# An antibody Fv against a glutaredoxin family protein

The target is a glutaredoxin family protein from Gammaproteobacteria. The site spanned its N-terminal segment, one face of a helix, and a neighbouring strand with the loop leading into it. All structures, and all verdicts on whether binding rose, fell or held, came from computation rather than measurement.

Target sequence: MTRRVAKLYVTDDCSLCDIALDMLIRSKVMSGVVLTTVDVALDDDLFTTYGDLIPVLAYAGNTMNWPFTMTDIESFIAQSEKRS

Starting Fv: VH: DVQLQESGPSLVKPSQTLSLTCSVTGDSDTSDYWSWIRKFPGNRLEYMGYVDYFRDIDYNPSLKSRISITRDTSKNQYYLDLNSVTTEDTATYYCANGWVEYWGQGTLVTVSA VL: DIVLTQSPATLSVTPGNSVSLSCRASQSIGRNLHWYQQKSHESPRLLIKYTSFSMSGIPSRFRGRGRGTRFRLSINSVETEDFGMYFCQQISNDNSTFGGGTKLEIK

Predicted structure:
């Protein structure tokens, strides 16, 4: 994945994942960031890494696990962009 | 609000290069993605590719050998070059901003001898 | 490539009735699906992103739902300004693709 692309690691039928996605869609700091969801149940390595942690936001080589707030999202994006 | 306008020739001969400009006005951010999409006769849409503010690019694999998308941030302009066109490249070409949230008006380009 | 199949190709409806448009993906795309409306002689307009998140200014009669490989766009009580083309787009991988469209027309 390239810069300005974020992934949200999720599974189907995950209410916390739906809450996280809605927060990200509504976040102004995510404007101009391409967000895609990734179903961890479809990949054994992802399931091992993230299956107990979902939803997990990944951006610019960094990850942030649930729970997180709107303020946490803003801080995470800002700090991750400083590293680039 | 952001306004996008495509410009360039409406008629291009086969084997030549199709060159289009997207001019952006309003509250634009140089950190955004800038995409090109085309609509063929028969209403089929094709995502052609993008350039972002770091000048990173990604092209549709079917076009990779003949497409170039570039930008000039000082002019707030974004460019599409499509080489070696054929009549099958006849389409309405759109530029887009904000991950295809805002589209230009489109410009019809006909490829004909 | 991920193929999106929209059905039906054409949907005729009397204004005031409700409709549901289908988009099926050739493999799971999670919720990574957008819906566009394109009226005659206009540019496409983004209606809904990530399956169900309505864009600002989109009437509440437009609702998206689905997951995985099956997605639907519902329009409750169709109005005359709703006629036109509707496209789905997947953004699950590097090679984004569009469906073939559904034409919504007056019956």
């Amino acid at each position: 994945m390239t810069r300005r692309v974020a992934k949200l690691y999720v599974t189907d039928d995950c209410s916390l994942c739906d809450i996280a996605l809605d927060m990200l869609i509504r976040s102004k700091v995510m404007s101009g960031v391409v967000l895609t969801t990734v179903d961890v149940a479809l990949d054994d390595d992802l399931f091992t890494t993230y299956g107990d942690l979902i939803p997990v936001l990944a951006y610019a080589g960094n990850t942030m696990n649930w729970p997180f707030t709107m303020t946490d999202i803003e801080s995470f994006i800002a700090q991750s962009e400083k590293r680039s | 609000d952001v306004q996008l306008q495509e410009s360039g020739p409406s008629l291009v001969k086969p084997s030549q290069t199709l060159s289009l400009t997207c001019s952006v006005t309003g509250d634009s951010d140089t950190s955004d993605y800038w995409s090109w999409i085309r609509k063929f006769p028969g209403n089929r849409l094709e995502y052609m590719g993008y350039v972002d503010y770091f000048r990173d690019i990604d092209y549709n694999p079917s076009l990779k050998s003949r497409i170039s998308i570039t930008r000039d941030t000082s002019k707030n302009q974004y460019y599409l070059d499509l080489n070696s066109v054929t009549t099958e490249d006849t389409a309405t070409y759109y530029c887009a901003n904000g991950w295809v949230e805002y589209w230009g008006q489109g410009t019809l380009v006909t490829v004909s001898a | 490539d991920i193929v999106l199949t929209q059905s039906p190709a054409t949907l005729s409806v009397t204004p005031g009735n409700s409709v549901s448009l289908s988009c099926r993906a050739s493999q799971s795309i999670g919720r990574n699906l957008h819906w566009y409306q394109q009226k005659s002689h206009e540019s496409p307009r983004l209606l809904i992103k990530y399956t169900s998140f309505s864009m600002s200014g989109i009437p509440s009669r437009f609702r998206g739902r689905g997951r995985g490989t099956r997605f639907r766009l519902s329009i409750n009580s169709v109005e005359t300004e709703d006629f036109g083309m509707y496209f789905c787009q997947q953004i699950s991988n590097d090679n984004s693709t569009f469906g073939g469209g559904t034409k919504l027309e007056i019956k």

HC and LC mark the binder's heavy and light chains, each numbered sequentially. Each variant was built on and compared with the reference, the best design up to that point.

## The strand and the N-terminal arginines

LC N32V/S92D lowered predicted affinity and yielded no reliable model of the complex. LC N32, in CDR-L1, had hydrogen-bonded to target T36 and T37, which a valine side chain cannot do. LC S92 had only grazed target T36, although its change may also have contributed.

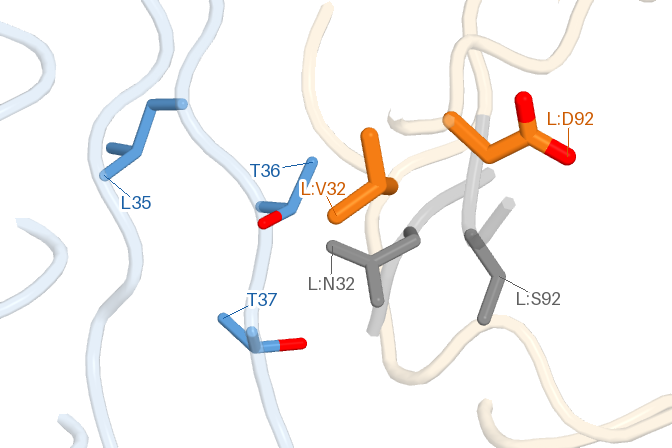
LC N32V/S92D near target L35, T36 and T37, with old side chains gray, new ones orange and target residues blue. Each close-up shows one of several predicted models, with close polar atoms joined by dashes; the discussion ignores those that don't recur across predictions.

HC S31D left computed binding essentially unchanged, and the reference stayed. Like serine, aspartate at this CDR-H1 position only brushed target R4, forming no salt bridge despite the opposite charges.

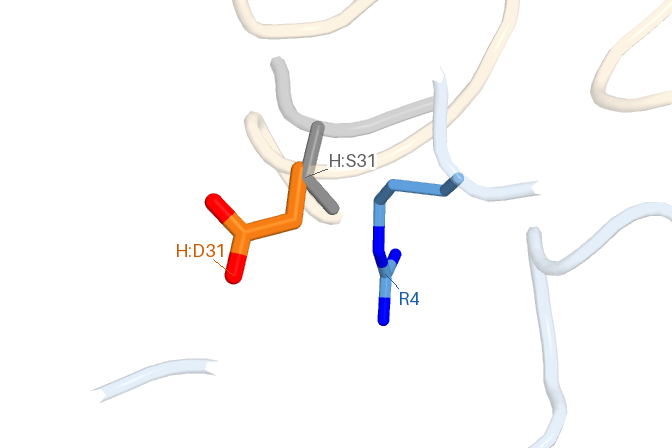
HC S31D beside target R4.

HC S31P/R55P/LC I91F performed on a par with the reference in silico and was not kept. HC P31 rested against target S31 and G32, while HC position 55 remained out of steady contact. LC F91 traded a backbone hydrogen bond to target T36 for packing against V34.

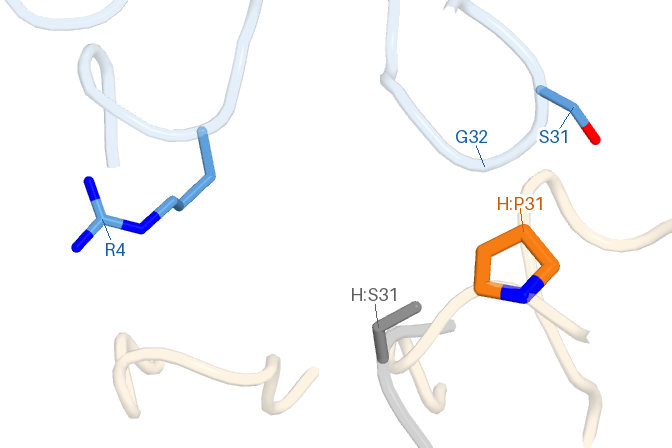
HC S31P with target R4, S31 and G32.

With LC S28Q/N32D/F53A, predicted affinity held level, so the reference stood. LC D32 kept the hydrogen bonds to target T37 but not to T36. LC A53 gave up most of the ring's contact with the target helix, while LC Q28 reached target L42, so gains and losses may have cancelled.

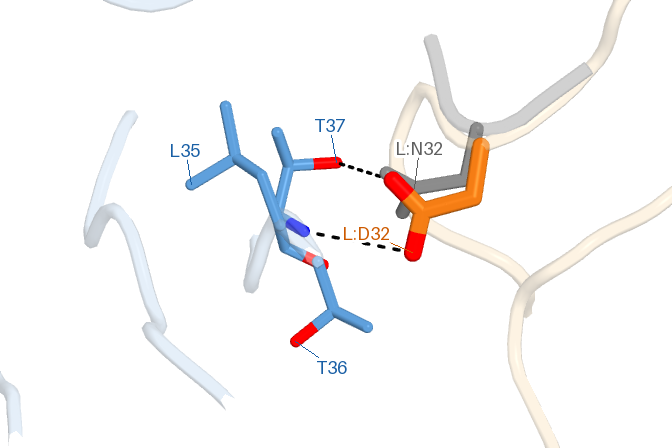
LC N32D with target L35, T36 and T37.

HC S31Q/D56N increased predicted affinity greatly and became the reference. HC Q31 hydrogen-bonded to target R4 through both side chain and backbone. In CDR-H2, HC N56 stayed against target R3 and added a hydrogen bond to the T2 backbone, plausibly because an amide can donate where aspartate cannot. HC Y50 and F54 also gained packing, on target V34 and T2 respectively. Neither change was tested alone.

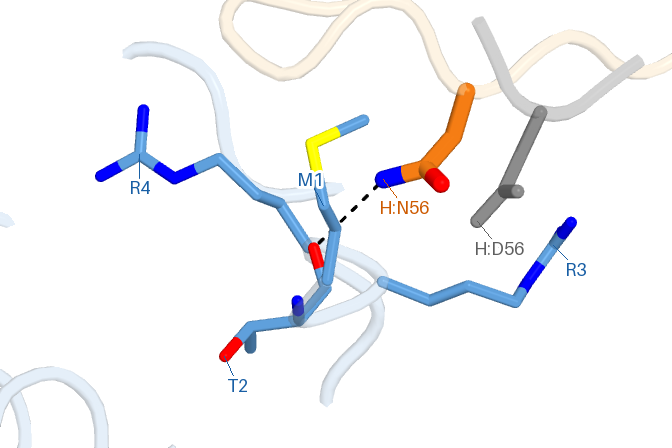
HC D56N with target M1, T2, R3 and R4.

## The helix face and its surroundings

Computed binding went down with LC N32D/F53Y. LC D32 preserved the contacts with target T36 and T37. LC F53 had lain across target L21, D22 and I25, whereas tyrosine retained only I25, and some HC packing also disappeared. Since the earlier variant carrying LC A53 held level, reduced helix contact is an incomplete explanation.

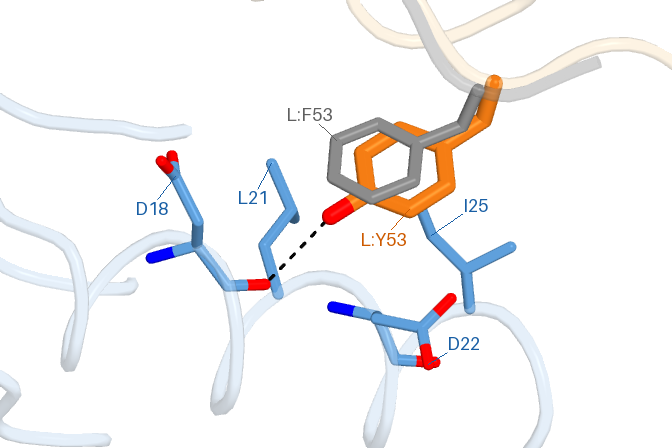
LC F53Y with target D18, L21, D22 and I25.

LC Y50N underperformed severely in silico, with no dependable binding pose. This CDR-L2 tyrosine had covered target L21, I25 and L35 while hydrogen-bonding to the L35 backbone. Asparagine is probably too short and polar to fill that hydrophobic patch between helix and strand.

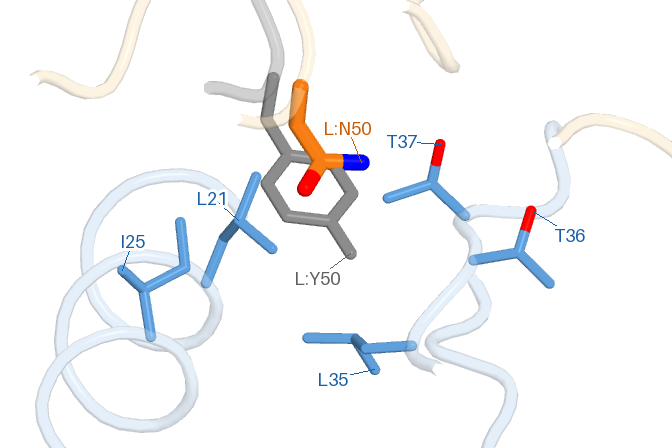
LC Y50N with target L21, I25, L35, T36 and T37.

Predicted affinity decreased for HC N56D/I57T/W99R. HC W99, in CDR-H3, had nestled against target I25, M30 and S31. Arginine hydrogen-bonded to the I25 backbone but packed only against S31, suggesting a poorer fit to a largely nonpolar surface. HC D56 also lost the hydrogen bond to the target T2 backbone, and HC T57 made no lasting contact.

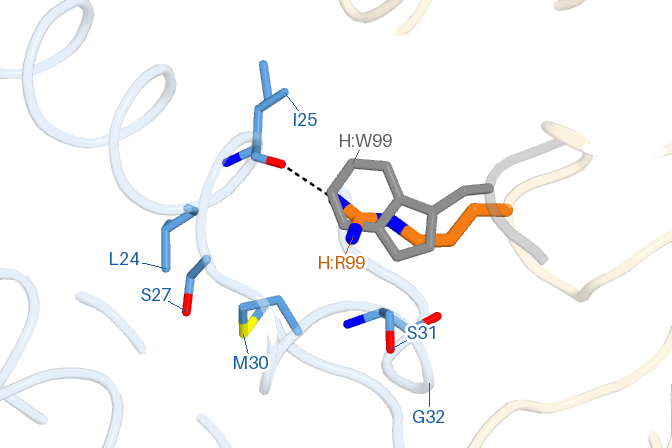
HC W99R with target L24, I25, S27, M30, S31 and G32.

LC T51A made no appreciable difference to computed binding and was not adopted. Neither side chain touched the target consistently, though LC F53 gained contact with target D18 and LC R67 lost its salt bridge to target D13.

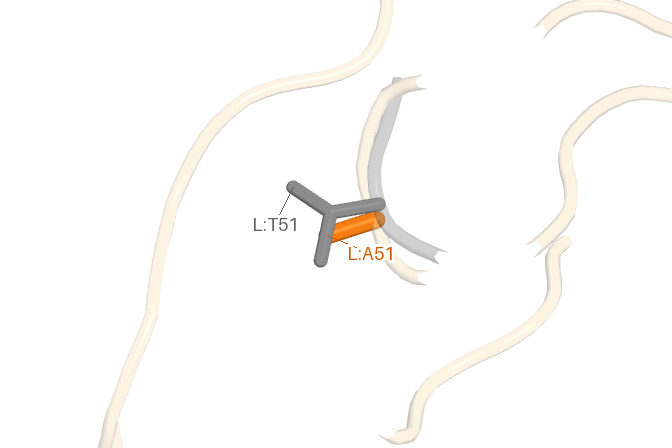
LC T51A, with no target residue close enough to be drawn.

## The N-terminal segment and adjacent loops

HC D52E/LC S92D caused a large decrease in predicted affinity. The longer HC E52 pressed against target R4, while HC F54 lost its packing on T2 and R4, suggesting crowding in CDR-H2. LC D92 stayed at the fringe of target T36. A new salt bridge between LC D94 and target R3 did not compensate.

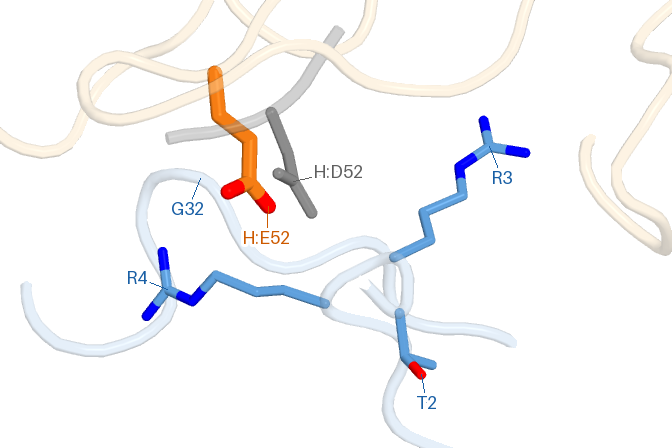
HC D52E with target T2, R3, R4 and G32.

HC D32S/F54I fell far below the reference in silico. HC position 32 only skimmed target S31 and G32 in either form. HC F54 had spanned target T2, R4 and E81, but isoleucine reached only R4, and HC Q31 lost its side-chain hydrogen bond to R4. A flat ring may suit this surface better than a branched chain.

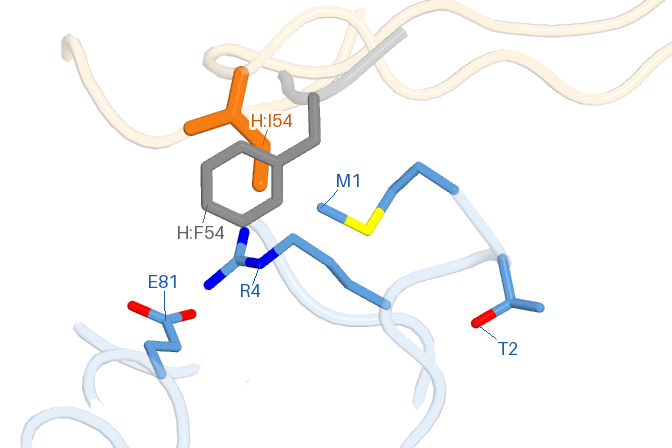
HC F54I with target M1, T2, R4 and E81.

Computed binding went up with HC Q31D/I57T/D58V, which became the reference. HC D31 kept only the backbone hydrogen bond to target R4, and HC T57 had no steady contact. HC V58 packed against target R3, which aspartate had scarcely touched, and R3 gained a hydrogen bond from HC Y50 and a salt bridge with LC D94. Valine may have helped seat this arginine, but its effect was not isolated, and those polar contacts had also appeared in an underperforming variant.

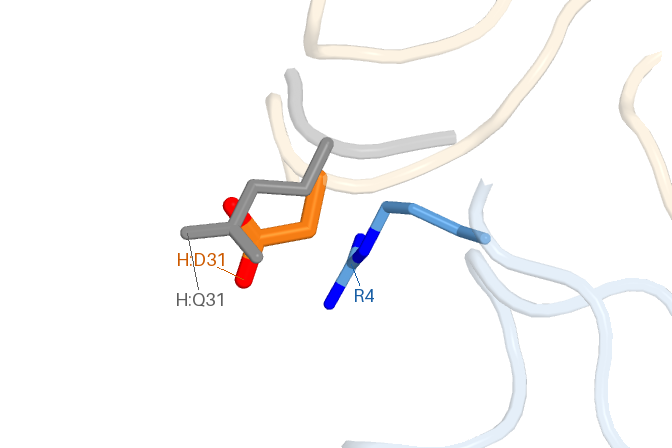
HC Q31D beside target R4.

For HC N56V/LC R31Y/I91L, predicted affinity decreased sharply. HC V56 packed against target M1 and R3 but could not reproduce asparagine's hydrogen bonds to the M1 and T2 backbone. LC Y31 touched target L21 and replaced a salt bridge to D18 with a hydrogen bond, while LC position 91 remained marginal. Either polar loss could have mattered.

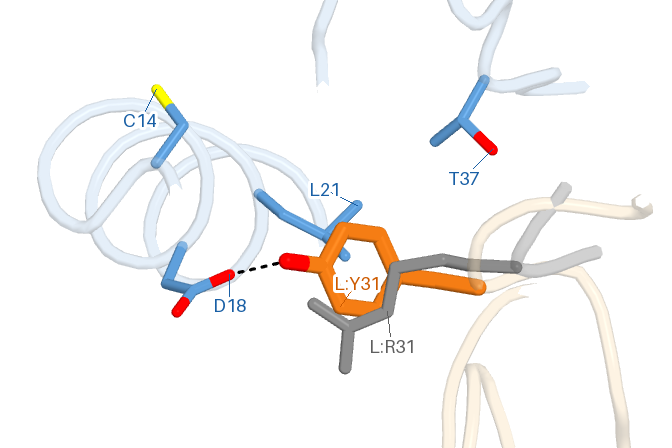
LC R31Y with target C14, D18, L21 and T37.

HC D32L/Y50P drove computed binding far down, and the complex could not be modelled with confidence. HC Y50 had hydrogen-bonded to target R3 and packed against V34. Proline lacks that reach and may distort the start of CDR-H2, although replacing the peripheral HC D32 could also have played a part.

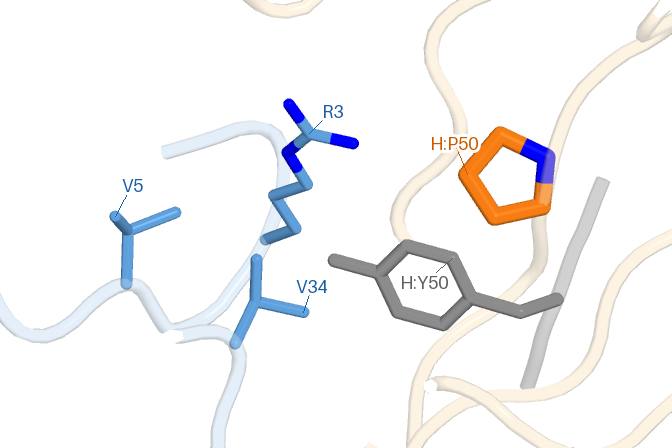
HC Y50P with target R3, V5 and V34.

HC Y33F/F54L underperformed by a wide margin in silico. HC F33 kept contact with target G32 and V34 but lost V33. HC L54 touched only target R4, where phenylalanine had also reached M1 and E81, and HC D52 lost its hydrogen bond to the R4 backbone. This again suggested a preference for a ring at HC position 54, without proving it.

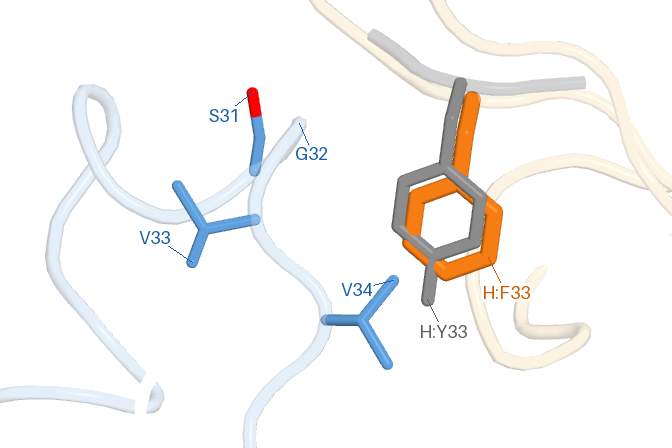
HC Y33F with target S31, G32, V33 and V34.

## Along the strand

LC G30S outperformed the reference in silico and replaced it. Glycine had made no stable contact, whereas serine packed against and hydrogen-bonded to target T37. The neighbouring LC R31 gained hydrogen bonds to target T37 and the T11 backbone, along with packing on L21. The small hydroxyl side chain probably helped settle CDR-L1 against the strand.

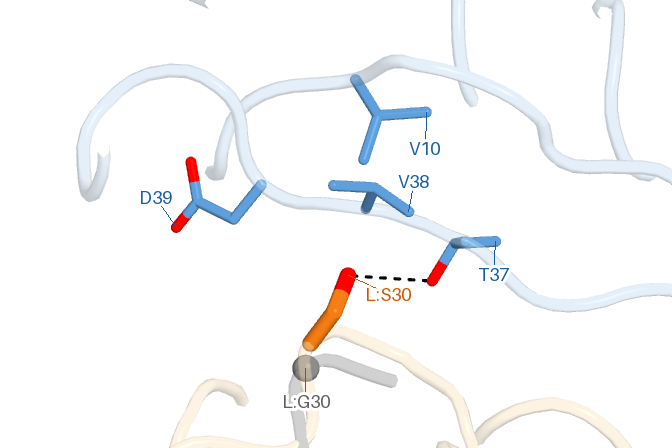
LC G30S with target V10, T37, V38 and D39.

Predicted affinity decreased steeply with HC D32N/LC Y50G/D94S, and no credible pose emerged. The changes removed the LC Y50 ring from the target's hydrophobic patch and the LC D94 charge from target R3, besides altering the lightly engaged HC D32. The result for LC Y50N suggests that losing the ring could have sufficed.

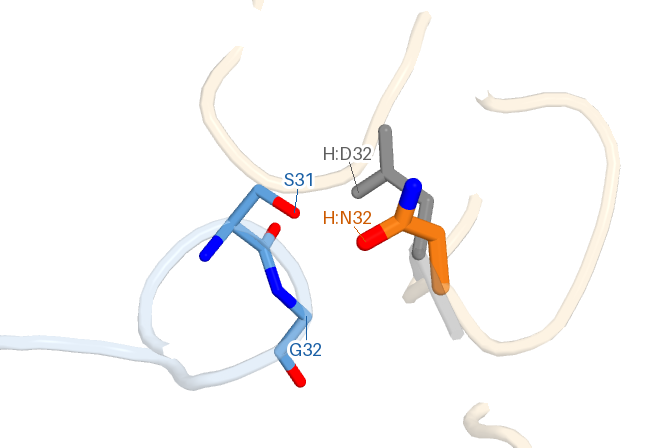
HC D32N near target S31 and G32, with the variant overlaid on the earlier design's pose.

## The interface as a whole

The best design carried HC S31D/D56N/I57T/D58V and LC G30S. Its predicted affinity was far above that of the starting Fv, and its interface was modelled confidently.

Final Fv: VH: DVQLQESGPSLVKPSQTLSLTCSVTGDSDTDDYWSWIRKFPGNRLEYMGYVDYFRNTVYNPSLKSRISITRDTSKNQYYLDLNSVTTEDTATYYCANGWVEYWGQGTLVTVSA VL: DIVLTQSPATLSVTPGNSVSLSCRASQSISRNLHWYQQKSHESPRLLIKYTSFSMSGIPSRFRGRGRGTRFRLSINSVETEDFGMYFCQQISNDNSTFGGGTKLEIK

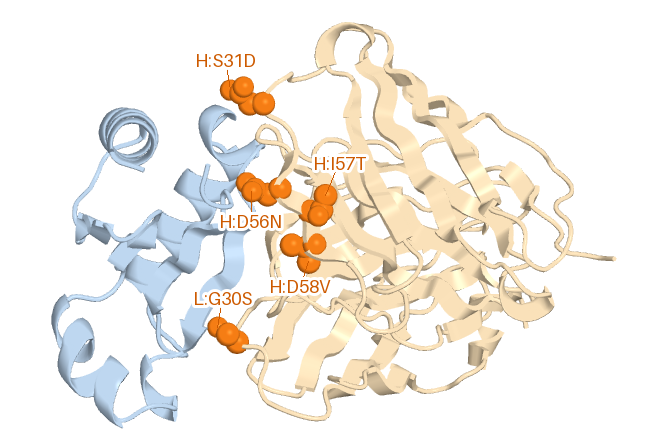
The final complex, with the target pale blue, the binder pale orange and side chains that differ from the start as orange spheres.

The predictions favored large aromatics over the target's hydrophobic surface: LC Y50 on L21, I25 and L35, HC W99 around I25 and M30, and HC Y33 along G32 to V34. At the strand, they favored small hydrogen-bonding residues, with LC S30 and N32 meeting target T37, beside LC R31 paired with target D18.

At the target's N-terminus, the favored arrangement placed the HC N56 amide on the exposed backbone, HC D52 and F54 at R4, and HC Y50, HC V58 and LC D94 around R3. HC position 31 and LC position 51 appeared tolerant.

The clearest change to avoid was replacing LC Y50 with a small residue. Variants that removed the ring at HC position 50, 54 or 99, lost the HC N56 amide, lengthened HC D52 or put valine at LC position 32 also had lower predicted affinity, though each carried other changes.